The target is an ArsR family transcriptional regulator from Rhodocyclales.

Target sequence: MSFSDFLRKDLRLVILRILNDMPAYRANSSVLSNVLHQFGHTATRDQVKAELRWLEEIDCVSIEEAGSVLVATLKERGQNAAEGKTVIDGIARPRAH

Starting binder sequence: MSREERVRELIERLERLAGENAEKVRQALSLLARFVRYAGGPSDEQIARFVEGVAARTDGISDEEKDLLIEIAKAL

Every structure and outcome here reflects a computational prediction of the interface, and none was measured in a lab.

## Candidate 1: S30->T

S30, on the binder's second helix, rested against the target's F39. All told, the S30->T variant was predicted to bind far more weakly. It could not be placed on the target with confidence. Threonine adds only a methyl group, but branches next to the backbone, which may crowd a tight spot or strain the helix.

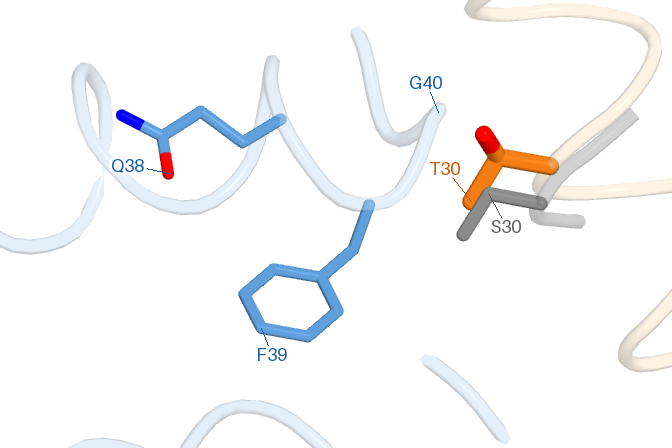
S30->T near the target's Q38, F39 and G40, with the old side chain gray, the new one orange and target residues blue. Only one of the repeated predictions is pictured each time, with dashes for its possible hydrogen bonds; some don't hold up in repeat predictions, and the text doesn't count them.

## Candidate 2: Y38->M

The binder's Y38, also on helix 2, touched the target's F6, L13, A92 and P94 and hydrogen-bonded to R17. With Y38->M, the modelled binder held the target less firmly. Methionine reached only M1, F6 and A92, and the binder's R57 lost its hydrogen bond to the target's G40 backbone. A flexible chain probably could not replace both a broad ring and its hydroxyl.

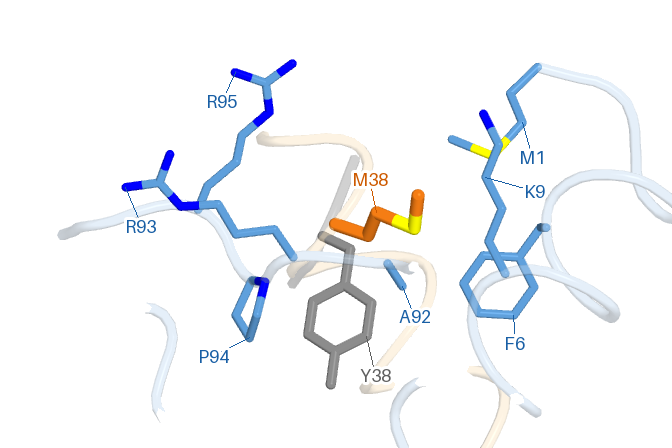
Y38->M with the target's M1, F6 and A92.

## Candidate 3: G53->D

G53, on the binder's third helix, only grazed the target's F3. Predicted binding after G53->D was better than the parent's, so this candidate became the parent. Aspartate made fuller contact with F3, although the binder's Y38 slipped off the target's P94. Adding a side chain may have filled a gap while steadying the helix, since glycine favors flexibility.

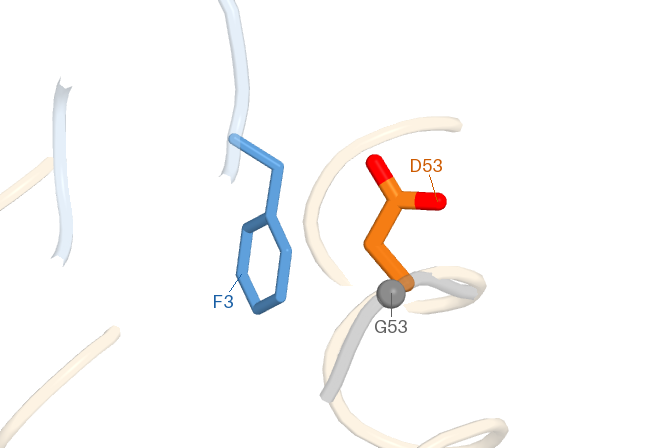
G53->D beside the target's F3.

## Candidate 4: Y38->H

In this parent, the binder's Y38 touched the target's F6, D10, L13 and A92, and its hydrogen bond went to D10. Computed binding with Y38->H worsened. Histidine contacted only M1 and F6, its smaller ring apparently too short to reach D10 or cover the same hydrophobic surface.

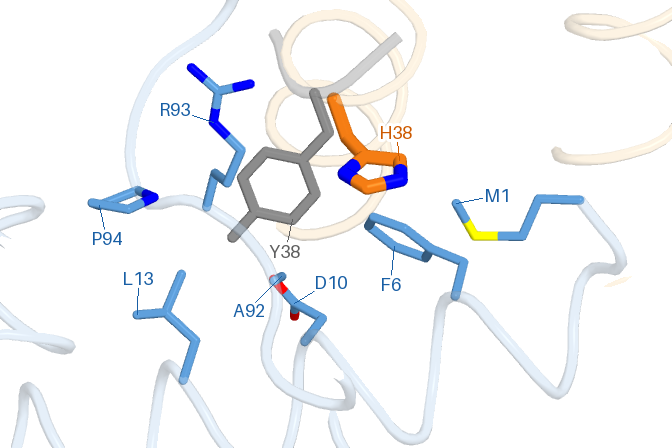
Y38->H with the target's M1, F6, D10 and L13.

## Candidate 5: R34->V

R34, on the binder's helix 2, formed a salt bridge with the target's D10, hydrogen-bonded to the F39 backbone and lay against V14. The R34->V variant was predicted to bind far more weakly, and no reliable bound arrangement emerged. Arginine combines a long hydrocarbon stem with a charged, hydrogen-bonding tip. Short, nonpolar valine presumably gave up the reach and both polar links at once.

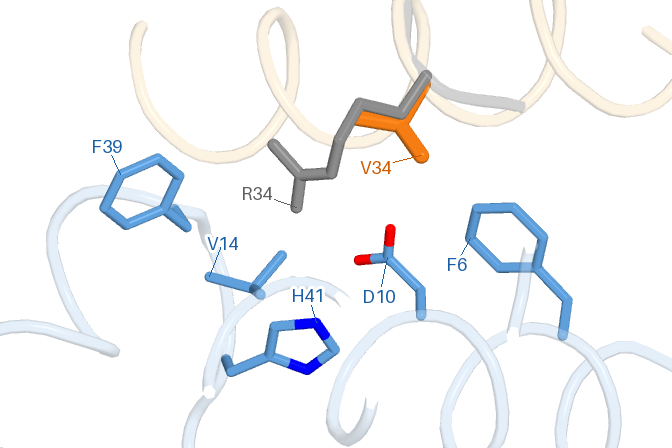
R34->V, laid onto the parent's pose, with the target's D10, V14 and F39.

## Candidate 6: S30->G

The binder's S30 now brushed the target's Q38 and F39. With S30->G, the binder was expected to hold the target less firmly. Glycine kept no consistent contact and may also have loosened the helix. Together with the threonine result, this suggested that even a light contact can need a closely matched side chain.

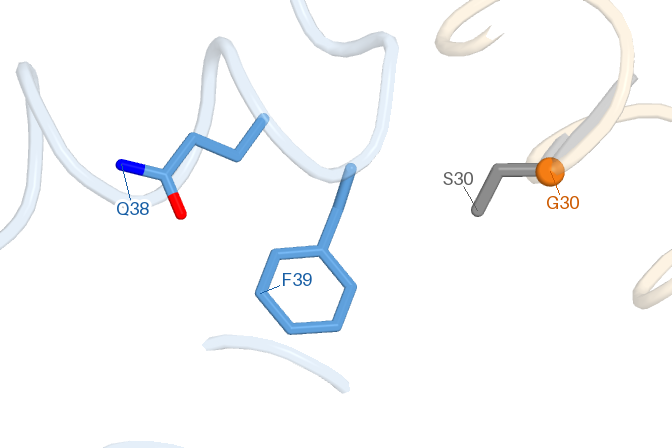
S30->G near the target's Q38 and F39.

## Candidate 7: Y38->W

This mutation put a larger ring in place of the binder's Y38, which spanned the target's F6, L13 and A92 and hydrogen-bonded to D10. Modelled binding after Y38->W was worse than the parent's. Tryptophan touched M1, F6 and A92 but lost D10 and L13, and the binder's R57 again let go of the target's G40 backbone. Tyrosine's shape and hydroxyl seemed to matter more than aromatic bulk.

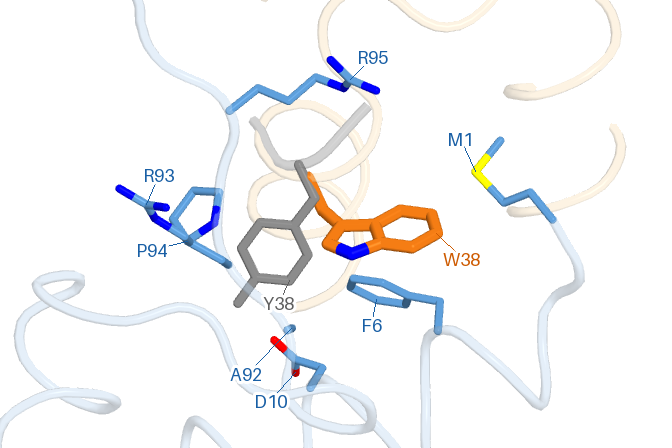
Y38->W with the target's M1, F6, D10 and A92.

## Candidate 8: R37->D

The binder's R37, on helix 2, lay against R95 near the target's C-terminus. Predicted binding with R37->D improved, and the mutation was carried forward. Aspartate kept that contact and added hydrogen bonds with R95, involving the backbone of each residue. Removing one of two neighboring positive charges probably helped too, although no salt bridge was seen.

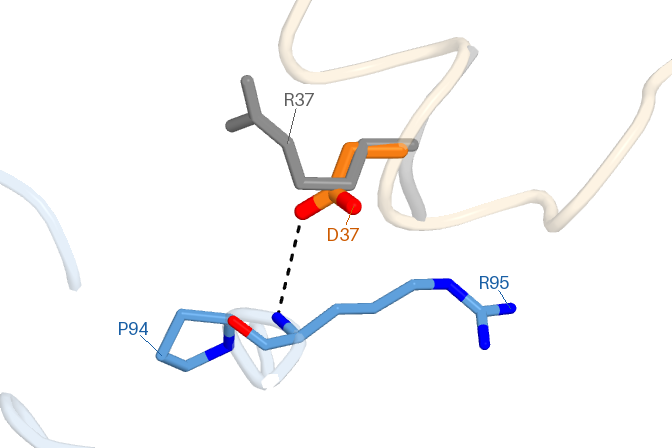
R37->D beside the target's P94 and R95.

## Candidate 9: Y38->H

Histidine was tried again in the new parent, where the binder's Y38 touched the target's R93 and P94 as well as F6, L13, A92 and its hydrogen-bond partner D10. Overall, the Y38->H variant was predicted to bind more weakly. Once more only M1 and F6 were in contact, so the neighboring D37 in the binder apparently could not compensate for losing tyrosine.

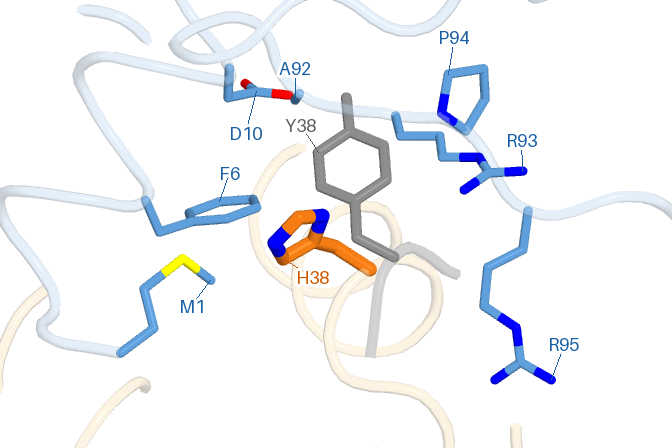
Y38->H with the target's M1, F6, D10 and residues A92 to R95.

## Candidate 10: F50->L

F50, on the binder's helix 3, sat against the target's F3 and F6. With F50->L, the modelled binder held the target far less firmly. Leucine touched the same two residues, so the contacts alone did not explain the drop. A flat aromatic ring may fit between these phenylalanines better than a smaller, branched chain.

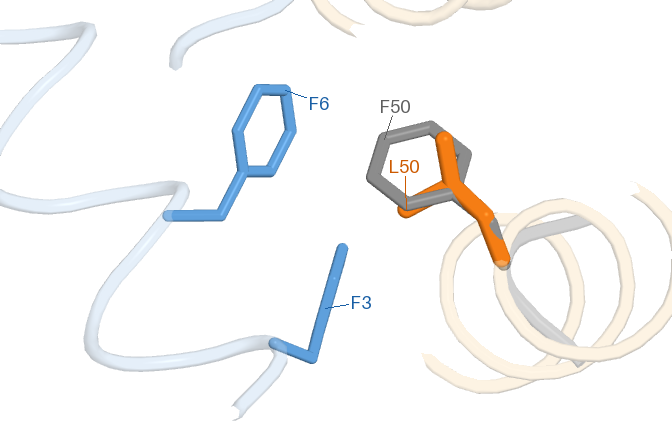
F50->L against the target's F3 and F6.

## Candidate 11: L31->A

The binder's L31, on helix 2, nestled against the target's F6 and L7. Predicted binding after L31->A was far worse than the parent's, and the binder's placement became uncertain. Alanine suits helices well, so the likelier cause was a cavity left in the hydrophobic heart of the interface.

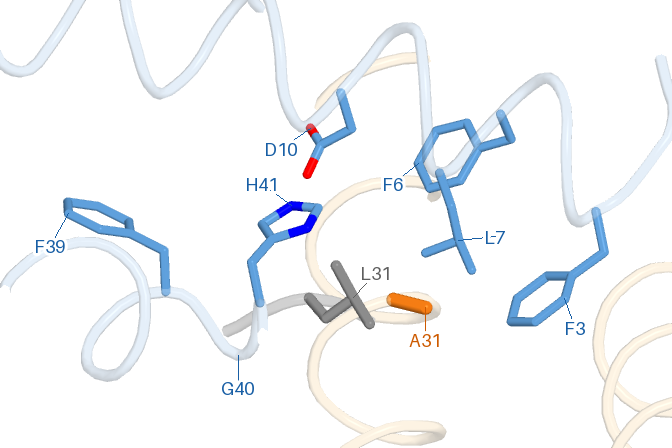
L31->A with the target's F6, L7 and surrounding residues.

## Candidate 12: T58->F

T58, in the loop after the binder's helix 3, had no lasting contact with the target. Computed binding with T58->F improved, making this the next parent. Phenylalanine reached the target's G40. Because glycine has no side chain, its exposed backbone can offer a flat resting place for a ring, which probably extended the interface here.

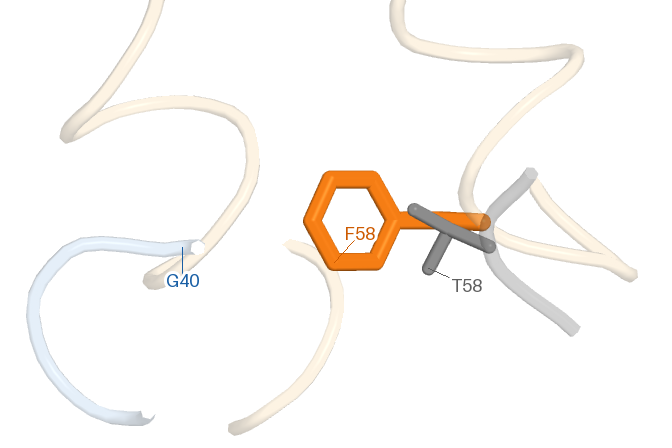
T58->F beside the target's G40.

## Candidate 13: R57->Y

The binder's R57, on helix 3, touched the target's F3 and L7 and hydrogen-bonded to T42 and the G40 backbone. All told, the R57->Y variant was predicted to bind about as well as the parent, which was retained. Tyrosine kept F3, L7 and the T42 bond, losing the bond to G40. Length and a polar tip thus seemed more important here than positive charge.

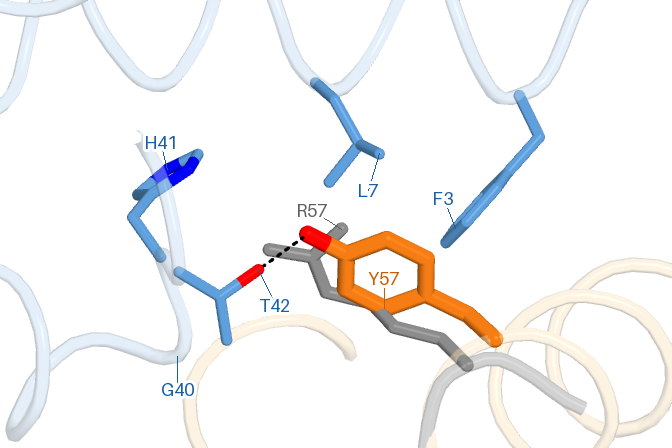
R57->Y with the target's F3, L7, G40 and T42.

## Candidate 14: V36->E

V36, on the binder's helix 2, made no regular contact with the target. With V36->E, the binder was expected to hold the target far less firmly. Glutamate made none either, yet the binder's D37 lost its hydrogen bond to the target's R95 backbone, and the binder's Y38 lost the target's P94. The effect was probably indirect, with the longer, charged side chain disturbing how this end of the helix sat.

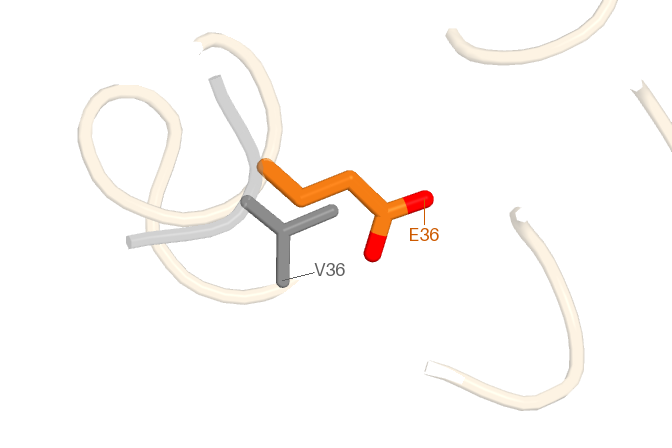
V36->E, with no target residue close enough to be drawn.

## Candidate 15: D53->Y

The binder's D53, introduced earlier, leaned on the target's F3. Modelled binding after D53->Y was far worse than the parent's. Tyrosine touched both F3 and L7, but contacts shifted elsewhere. The binder's Q27 traded the target's G40 for Q38, and the binder's F35 gained F3. The binder's Y38 gained the target's M1 but lost D10, hydrogen bond included. The bulky ring may have pushed the binder out of register, costing more than its extra contact earned.

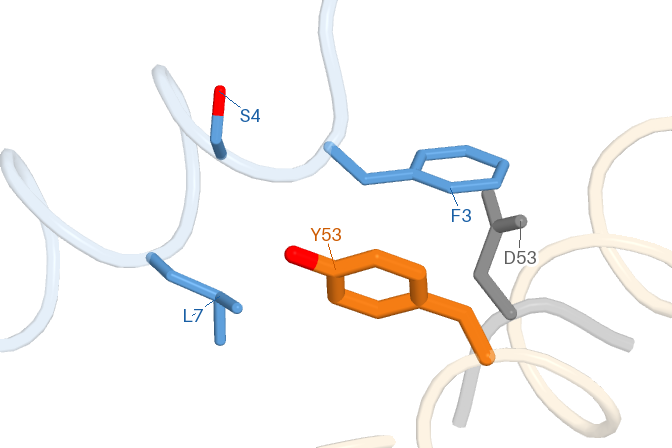
D53->Y with the target's F3, S4 and L7.

## Candidate 16: V36->T

The binder's V36, still out of steady contact with the target, was next changed to threonine. Predicted binding with V36->T held level, and the parent stayed. Threonine likewise did not engage the target. It nearly matches valine in shape, suggesting that glutamate's length or charge, rather than polarity alone, had caused the earlier loss.

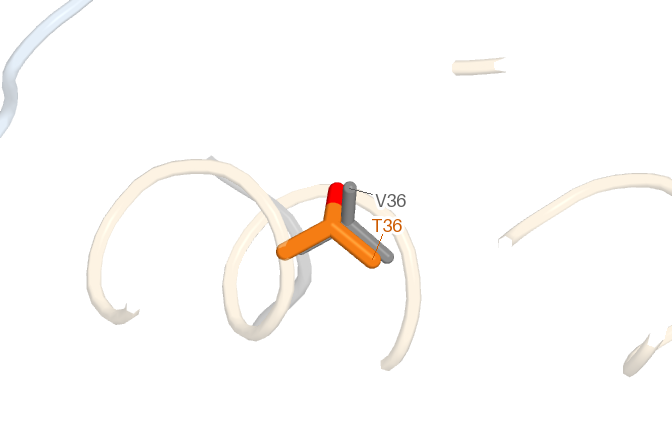
V36->T, with no target residue near enough to show.

## Candidate 17: S30->I

The binder's S30 lay against the target's F39 in this parent. The S30->I variant was predicted to bind far more weakly. Isoleucine still touched F39, so the contacts offered little explanation. Like threonine, it is larger than serine and branches next to the backbone, which fits the idea of a cramped site.

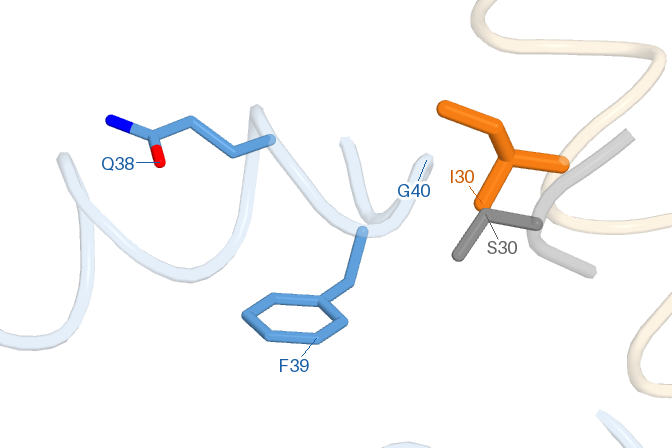
S30->I near the target's Q38, F39 and G40.

## The final design

The best design was candidate 12, carrying G53->D, R37->D and T58->F. It was predicted to bind far better than the starting binder, with a confidently modelled interface.

Final binder sequence: MSREERVRELIERLERLAGENAEKVRQALSLLARFVDYAGGPSDEQIARFVEDVAARFDGISDEEKDLLIEIAKAL

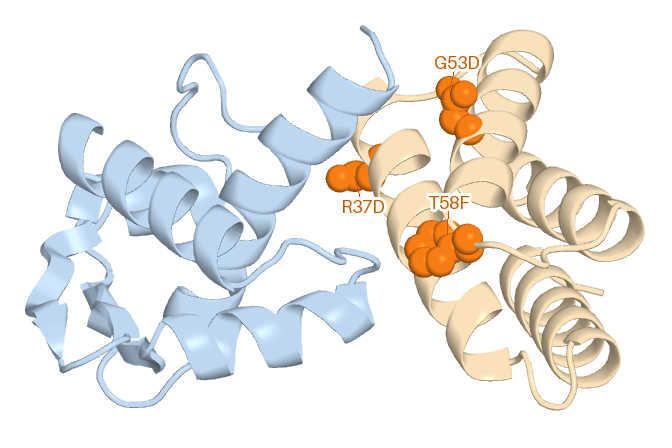
The final complex, with the target pale blue, the binder pale orange and the mutated side chains as orange spheres.

## What the target wants

The predictions favor a binder that covers the target's F3, F6 and L7 with well-fitted hydrophobic side chains, notably L31 and the aromatic F50. They also favor two polar anchors on the target's D10: the binder's R34, which bridges to the F39 backbone as well, and Y38, which outperformed methionine, histidine and tryptophan.

Around that core, the modelled preferences are for serine at binder position 30 beside the target's F39, aspartate at 37 facing R95, aspartate at 53 against F3 and phenylalanine at 58 over G40. Position 57 accepts arginine or tyrosine, both long with a polar tip, and position 36 accepts valine or threonine.

The predictions argue against shrinking binder residues 31, 34 or 50, placing glycine or a branched side chain at 30, adding a bulky ring at 53, or putting glutamate at 36, even though that position lies outside the direct contacts.